The target is a carboxymuconolactone decarboxylase family protein from Actinomycetes. The site is a largely helical surface, edged by loops, where aromatic side chains lie beside charged ones.

Target sequence: MWHDKPVAKAVFGFERKVATWKALDPHLKTYAEMASAGAIGCSWCLDFGYFLAHTNGLDEAKVREVPRWRESEVFTDLERDVMAYAEAMTASPPEVTDEMVASLDGRLGHAAVVELTMVVAVENQRSRFNAAMGLASQGYSDVCELPLAVPSGTAGTILG

Starting nanobody (VHH): QVQLVESGGGLVQAGGSLRLSCAASGFTSDVWRMEWYRQAPGKEREGVAAIFSDGHGTRYADSVKGRFTISRDNAKNTVYLQMNSLKPEDTAVYYCNVDEYLSRVSYGNYWGQGTQVTVSA

The two are predicted to dock like this:
């Protein structure tokens, strides 16, 4: 899949820099990334997000609820607003309002909102690239319903 | 070069057991998920079981829950499928599948050549 070296160098070079960003709370970052992946429909990205959250010691019970965050009662108002922002950015056309940005800015501060916005944009890139390249778990990941975040109302046909 | 080699298949009578192995080697990045799939003659390939590379999360198809157990040897990059109480409906070619990542991006997805499991009535 990484047959074009200039593209690979650019992508992995950028990802190393993204990993250094520390202004945004890592829990909020994870919820925003997974909400974006879910809105795009990248099941590989959702399963991977859950894997990393577990490996990094995040609250697995909350991470599992991200695909259904609107119906779930485990999230704070700030966490909900962050996931709504991620989905608004991911929508086509985008649905971000000045009010959403001002609210998040007042609660998180400028640097964290910039990082949040860029993390969502980066996750759009990751999720769209992975989905377009026909990555592995297509159709089969739904059969392996690990304690991985799977959208409840949109669970696709499970093969076998 | 990445290689996945399944073994442990064979012919067994209904009610019997088999243990499949998938030895994985040649990765240049990190593995995060290992899975077993199967394909019966004339049918589409279906997922059977999955495990995270750290051995924590597991999942099973409803048709095999309670009978099959997936496990992993972290030191050897080997995944196992213990199949108990086998039924004729379990007859299929069994494949392992492994996901590799670098940073936050999929780096590779690999399939083994398969091992035949035949369960006689």

Residues are numbered sequentially along each chain, without an antibody numbering scheme. Initially, CDR1 and CDR2 meet the target's helical stretch from Trp44 to His54, while CDR3 also reaches its Trp2, Phe12 and Glu33. All structures and outcomes here are predictions, with no affinity measurements behind them. Each step mutates the baseline, the best design up to that point, and mutations always refer to the nanobody.

## Step 1: p.Asp99Leu and p.Leu102Glu

In CDR3, Asp99 hydrogen-bonds to target Trp44, and Leu102 rests against target Phe12. Replacing them with leucine and glutamate is predicted to be strongly deleterious. The variant cannot be placed reliably on the target. A lost hydrogen bond and a charge beside an aromatic ring are both plausible causes, but the step does not separate them.

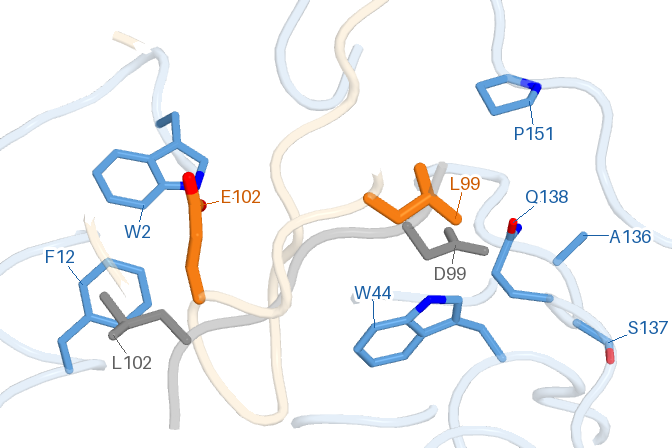
Mutations p.Asp99Leu and p.Leu102Glu, with old side chains in gray, new ones in orange and target residues, including Phe12 and Trp44, in blue. These views use one predicted model apiece and draw its polar contacts as dashes; only those that persist from model to model count as bonds in the text.

## Step 2: p.Ser103Leu

Ser103 of CDR3, which touches target Glu15, becomes leucine. The variant comes out ahead in the prediction and is the new baseline. In a shifted pose, Leu103 contacts both Glu15 and Arg16 of the target. Although charged at their tips, these residues have aliphatic stems, which leucine probably covers better than serine.

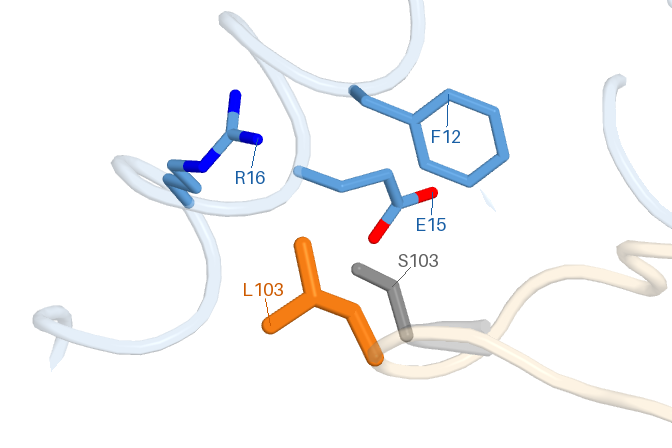
Mutation p.Ser103Leu beside target Phe12, Glu15 and Arg16.

## Step 3: p.Tyr107Ser

Serine replaces Tyr107, a CDR3 residue lying against target Phe12. The mutation is predicted to be neutral and is not kept. The binder repositions, and Ser107 only grazes target Trp2 and Phe12, suggesting that the tyrosine ring contributes little overall.

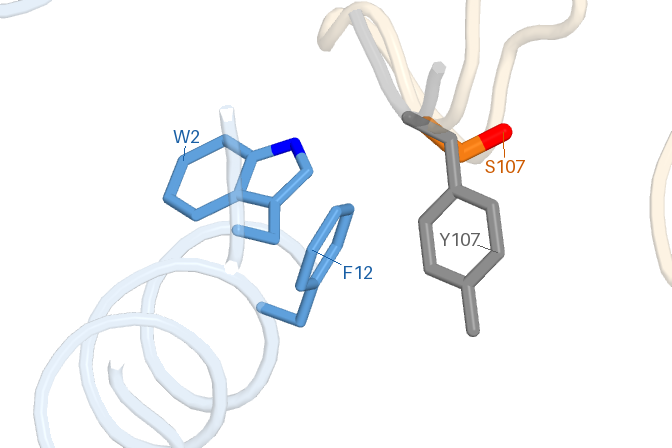
Mutation p.Tyr107Ser with target Trp2 and Phe12.

## Step 4: p.Glu46Asp

Framework Glu46, which has no persistent contact with the target, is shortened to aspartate. This is expected to make little difference, so the baseline stands. Asp46 likewise finds no regular partner, and conserving a charge outside the interface presumably disturbs little.

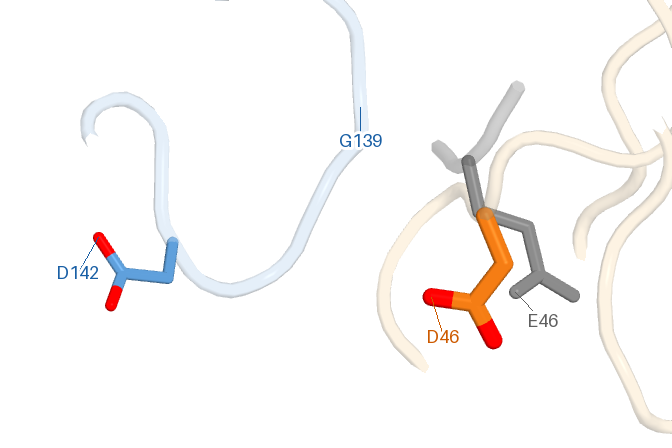
Mutation p.Glu46Asp, shown with target Gly139 and Asp142.

## Step 5: p.Ala50Ser and p.Arg104Lys

Ala50 of CDR2 makes no lasting target contact in this baseline. Arg104 of CDR3 forms a salt bridge with target Glu33 and lies against target Leu52 and Arg126, close to the latter's positive charge. Changing them to serine and lysine is expected to help, and both mutations are carried forward.

Ser50 remains unengaged, while Lys104 keeps the salt bridge and the packing without the close approach of like charges. Reduced repulsion from target Arg126 is a likely explanation, though neither mutation is tested alone.

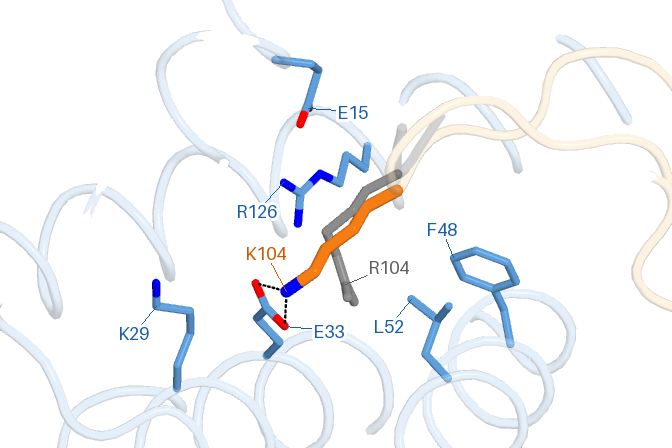
Mutation p.Arg104Lys among target residues including Glu33, Leu52 and Arg126.

## Step 6: p.Phe52Leu and p.Leu102Ala

Phe52 of CDR2 sits against target Tyr50 and Phe51, and Leu102 of CDR3 against target Phe12. With leucine and alanine in their places, the design comes out behind in the prediction and is set aside. The pose moves, and the binder's Leu52 retains only Phe51, while its Ala102 still reaches Phe12. Either smaller side chain may bury less of the target's aromatic surface.

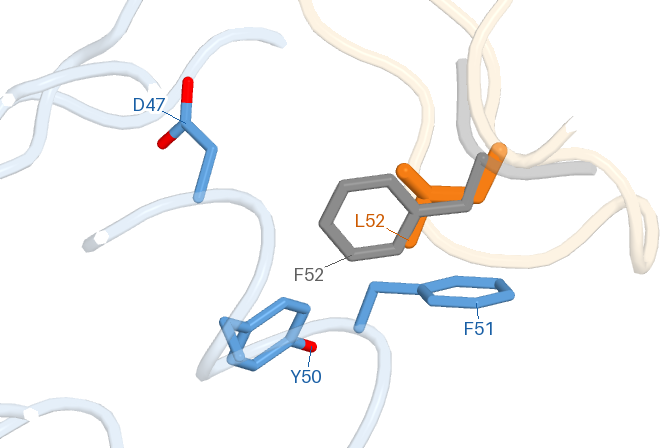
Mutation p.Phe52Leu with target Asp47, Tyr50 and Phe51.

## Step 7: p.Asp99Ile

Isoleucine replaces Asp99 of CDR3, which both touches and hydrogen-bonds to target Trp44. This is expected to hurt severely, and aspartate stays. Ile99 still contacts Trp44, but the hydrogen bond is gone, and the altered pose brings framework Arg45 against target Tyr140. The indole NH of tryptophan is a donor, so the position seems to need an acceptor that a hydrocarbon cannot supply. That reading also fits the leucine of step 1.

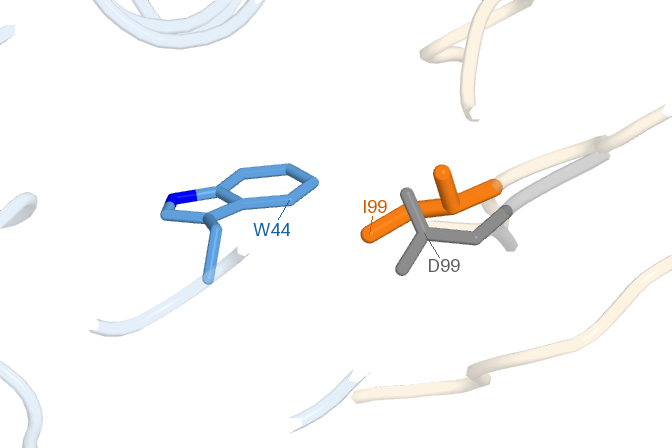
Mutation p.Asp99Ile beside target Trp44.

## Step 8: p.Val105Arg and p.Tyr107His

Within CDR3, Val105 nestles among target Trp2, Phe12 and Glu15, and Tyr107 adjoins the same Phe12. The arginine and histidine variant falls far behind the baseline in the prediction. No dependable binding arrangement emerges from which to read contacts. Since position 107 tolerates serine, suspicion falls on the long, charged arginine in a mostly aromatic niche, although histidine is not ruled out.

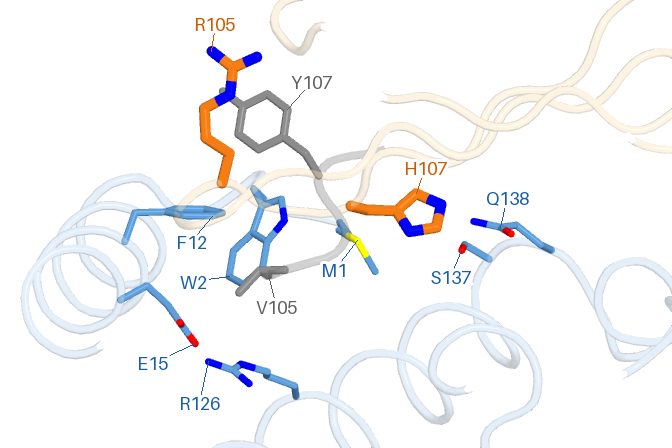
Mutations p.Val105Arg and p.Tyr107His laid onto the baseline pose, with target residues including Trp2, Phe12 and Glu15.

## Step 9: p.Tyr101Lys

Tyr101 of CDR3, whose ring meets target Phe48 and Phe51, becomes lysine. The change is predicted to be deleterious and is dropped. Lys101 keeps Phe48 but loses Phe51, and the binder's Lys104 now touches Phe48 as well. A slender, charged chain probably covers two phenyl rings less well than tyrosine does.

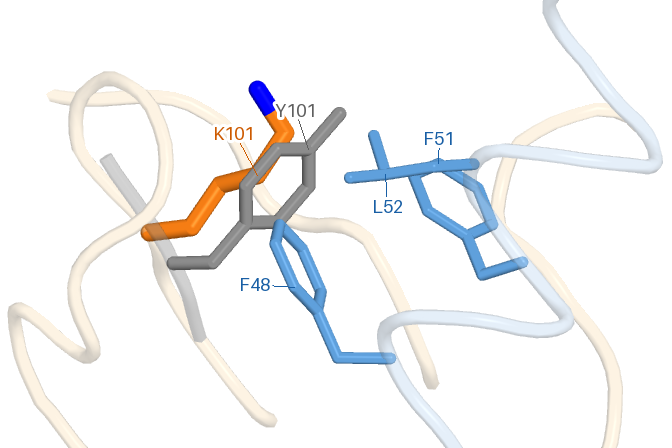
Mutation p.Tyr101Lys with target Phe48, Phe51 and Leu52.

## Step 10: p.Leu103Pro and p.Asn109Asp

In CDR3, Leu103 lies along target Glu15 and Arg16, and Asn109 touches target Gln138. Introducing proline and aspartate is expected to hurt greatly, leaving the baseline unchanged. The modelled complex is too uncertain to interpret. Proline restricts the backbone and may distort the loop, but the added negative charge could also contribute.

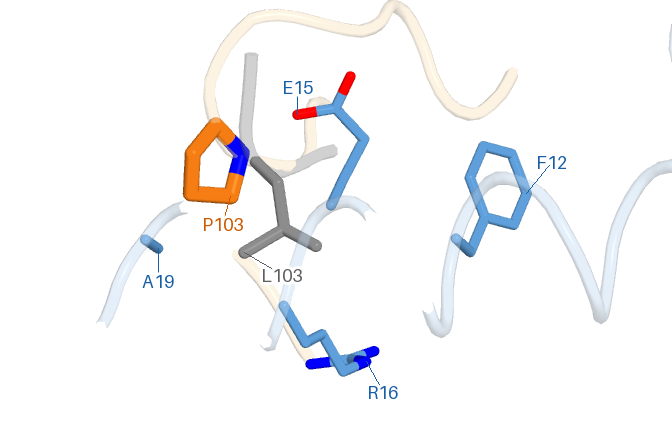
Mutation p.Leu103Pro with target Phe12, Glu15, Arg16 and Ala19.

## Step 11: p.Phe52Tyr

This mutation adds a hydroxyl to Phe52, the CDR2 ring that contacts target Tyr50 and Phe51. It is predicted to be beneficial and joins the baseline. Tyr52 preserves both aromatic contacts and also meets target Asp47, hydrogen-bonding to its side chain and backbone. The gain plausibly comes from adding polar bonds at no cost to ring packing.

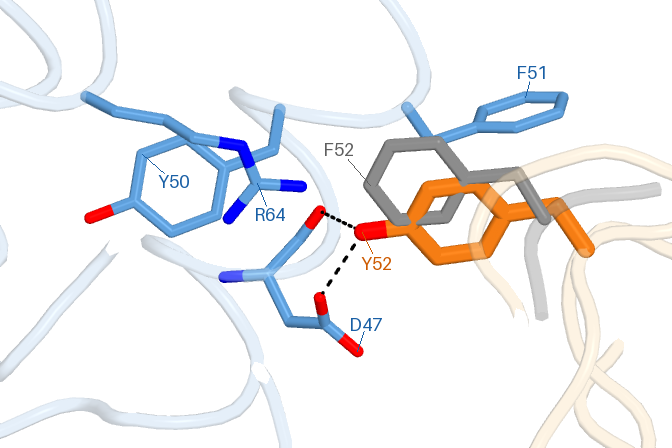
Mutation p.Phe52Tyr among target Asp47, Tyr50, Phe51 and Arg64.

## Step 12: p.Tyr101Asn and p.Ser106Asp

Tyr101 of CDR3 spans target Phe48 and Phe51. In the same loop, Ser106 touches target Met1 and Trp44 and makes a backbone hydrogen bond to target Trp2. Their replacement by asparagine and aspartate is predicted to be highly deleterious, and neither is retained. The model settles on no trustworthy placement. Ring loss would agree with step 9, though a carboxylate at the closely surrounded position 106 may also be costly.

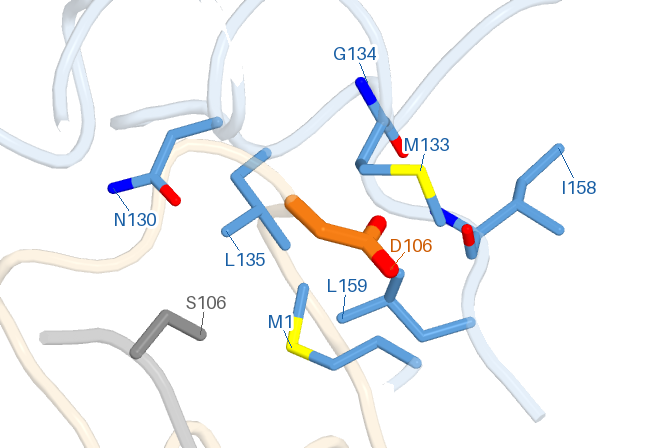
Mutation p.Ser106Asp superimposed on the baseline pose, with target residues including Met1, Asn130 and Met133.

## Step 13: p.Tyr101Leu

Leucine now replaces the binder's Tyr101 against target Phe48 and Phe51. The prediction puts this variant far behind, so tyrosine remains. Leu101 contacts target Trp44 and Phe48 but not Phe51, and the displaced binder brings the charge of its Lys104 near target Arg126. Hydrophobicity alone appears insufficient, as leucine and lysine both lose Phe51. The changed pose and added repulsion may explain why leucine costs more.

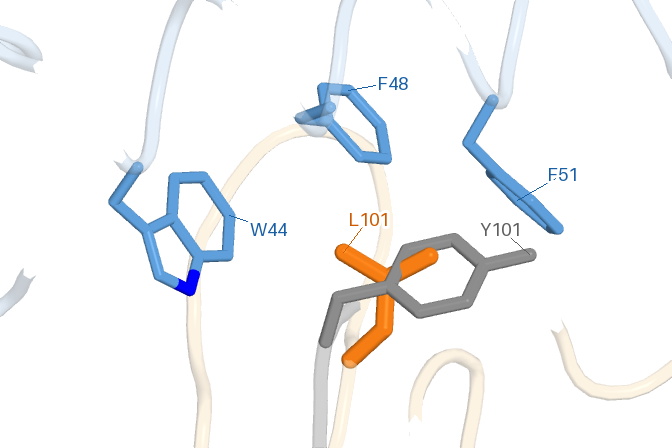
Mutation p.Tyr101Leu with target Trp44, Phe48 and Phe51.

## Step 14: p.Val48Leu

Framework Val48, which lacks a consistent target partner, becomes leucine. The two designs come out about level in the prediction, and valine stays. Leu48 brushes target Tyr140 as the pose adjusts, while binder Arg33 gains a hydrogen bond to target Ser137 and binder Ala61 meets Tyr140. The contacts do not explain why these additions bring no advantage.

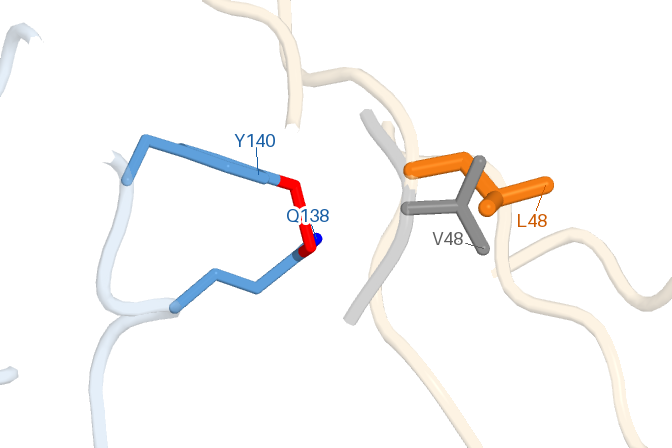
Mutation p.Val48Leu with target Gln138 and Tyr140.

## Step 15: p.Ser53Val

Valine replaces Ser53, a CDR2 residue in marginal contact with target Phe51. It is expected neither to help nor to hurt and is not adopted. Val53 sits more fully against Phe51, but the pose also changes, perhaps offsetting the extra packing.

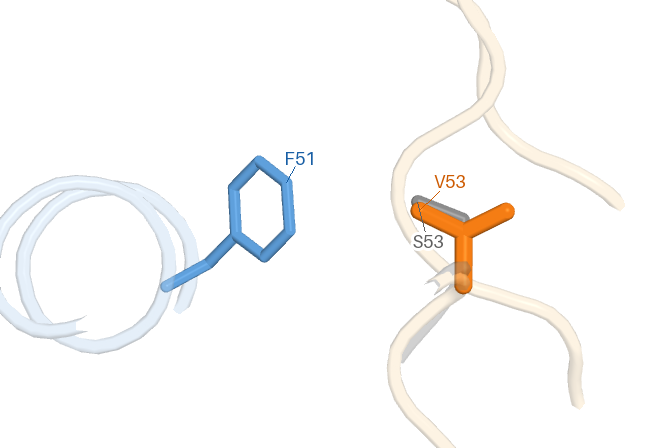
Mutation p.Ser53Val beside target Phe51.

## The final design and the target's preferences

The best design is the baseline from step 11, carrying p.Ala50Ser, p.Phe52Tyr, p.Ser103Leu and p.Arg104Lys. It comes out far ahead of the starting nanobody in the prediction, with a confidently modelled interface.

Final sequence: QVQLVESGGGLVQAGGSLRLSCAASGFTSDVWRMEWYRQAPGKEREGVASIYSDGHGTRYADSVKGRFTISRDNAKNTVYLQMNSLKPEDTAVYYCNVDEYLLKVSYGNYWGQGTQVTVSA

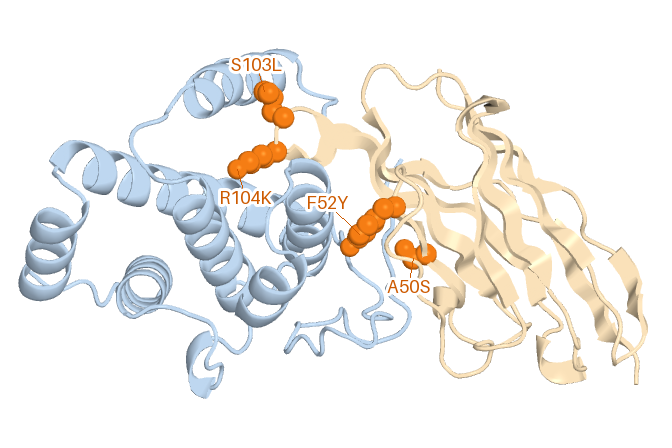
The final complex, with the target in pale blue, the binder in pale orange and side chains that differ from the start as orange spheres.

The predictions favor aromatic side chains against the target's Phe48, Tyr50 and Phe51. Tyrosine is preferred to lysine or leucine at binder position 101, and to phenylalanine at 52, where it also bonds to target Asp47. The binder's Trp32 shares this surface, and its Arg33 and Arg59 form salt bridges with Asp47, although these residues are never varied.

Elsewhere in CDR3, the favored pattern is a hydrogen-bond acceptor at 99 for target Trp44 and leucine at 103 along target Glu15 and Arg16. Lysine at 104, favored together with Ser50, pairs with target Glu33 while avoiding the charge of target Arg126. The binder's nonpolar Leu102 and Val105 cover target Phe12, and its small Ser106 bonds through the backbone to target Trp2.

The predictions argue most directly against aliphatic residues at 99 and removal of the ring at 101. New charges at 102, 105, 106 or 109, proline at 103 and smaller residues at 52 or 102 also warrant caution, though that evidence comes only from paired mutations. Binder positions 46, 48, 53 and 107 tolerate the single substitutions tried, without predicted gain.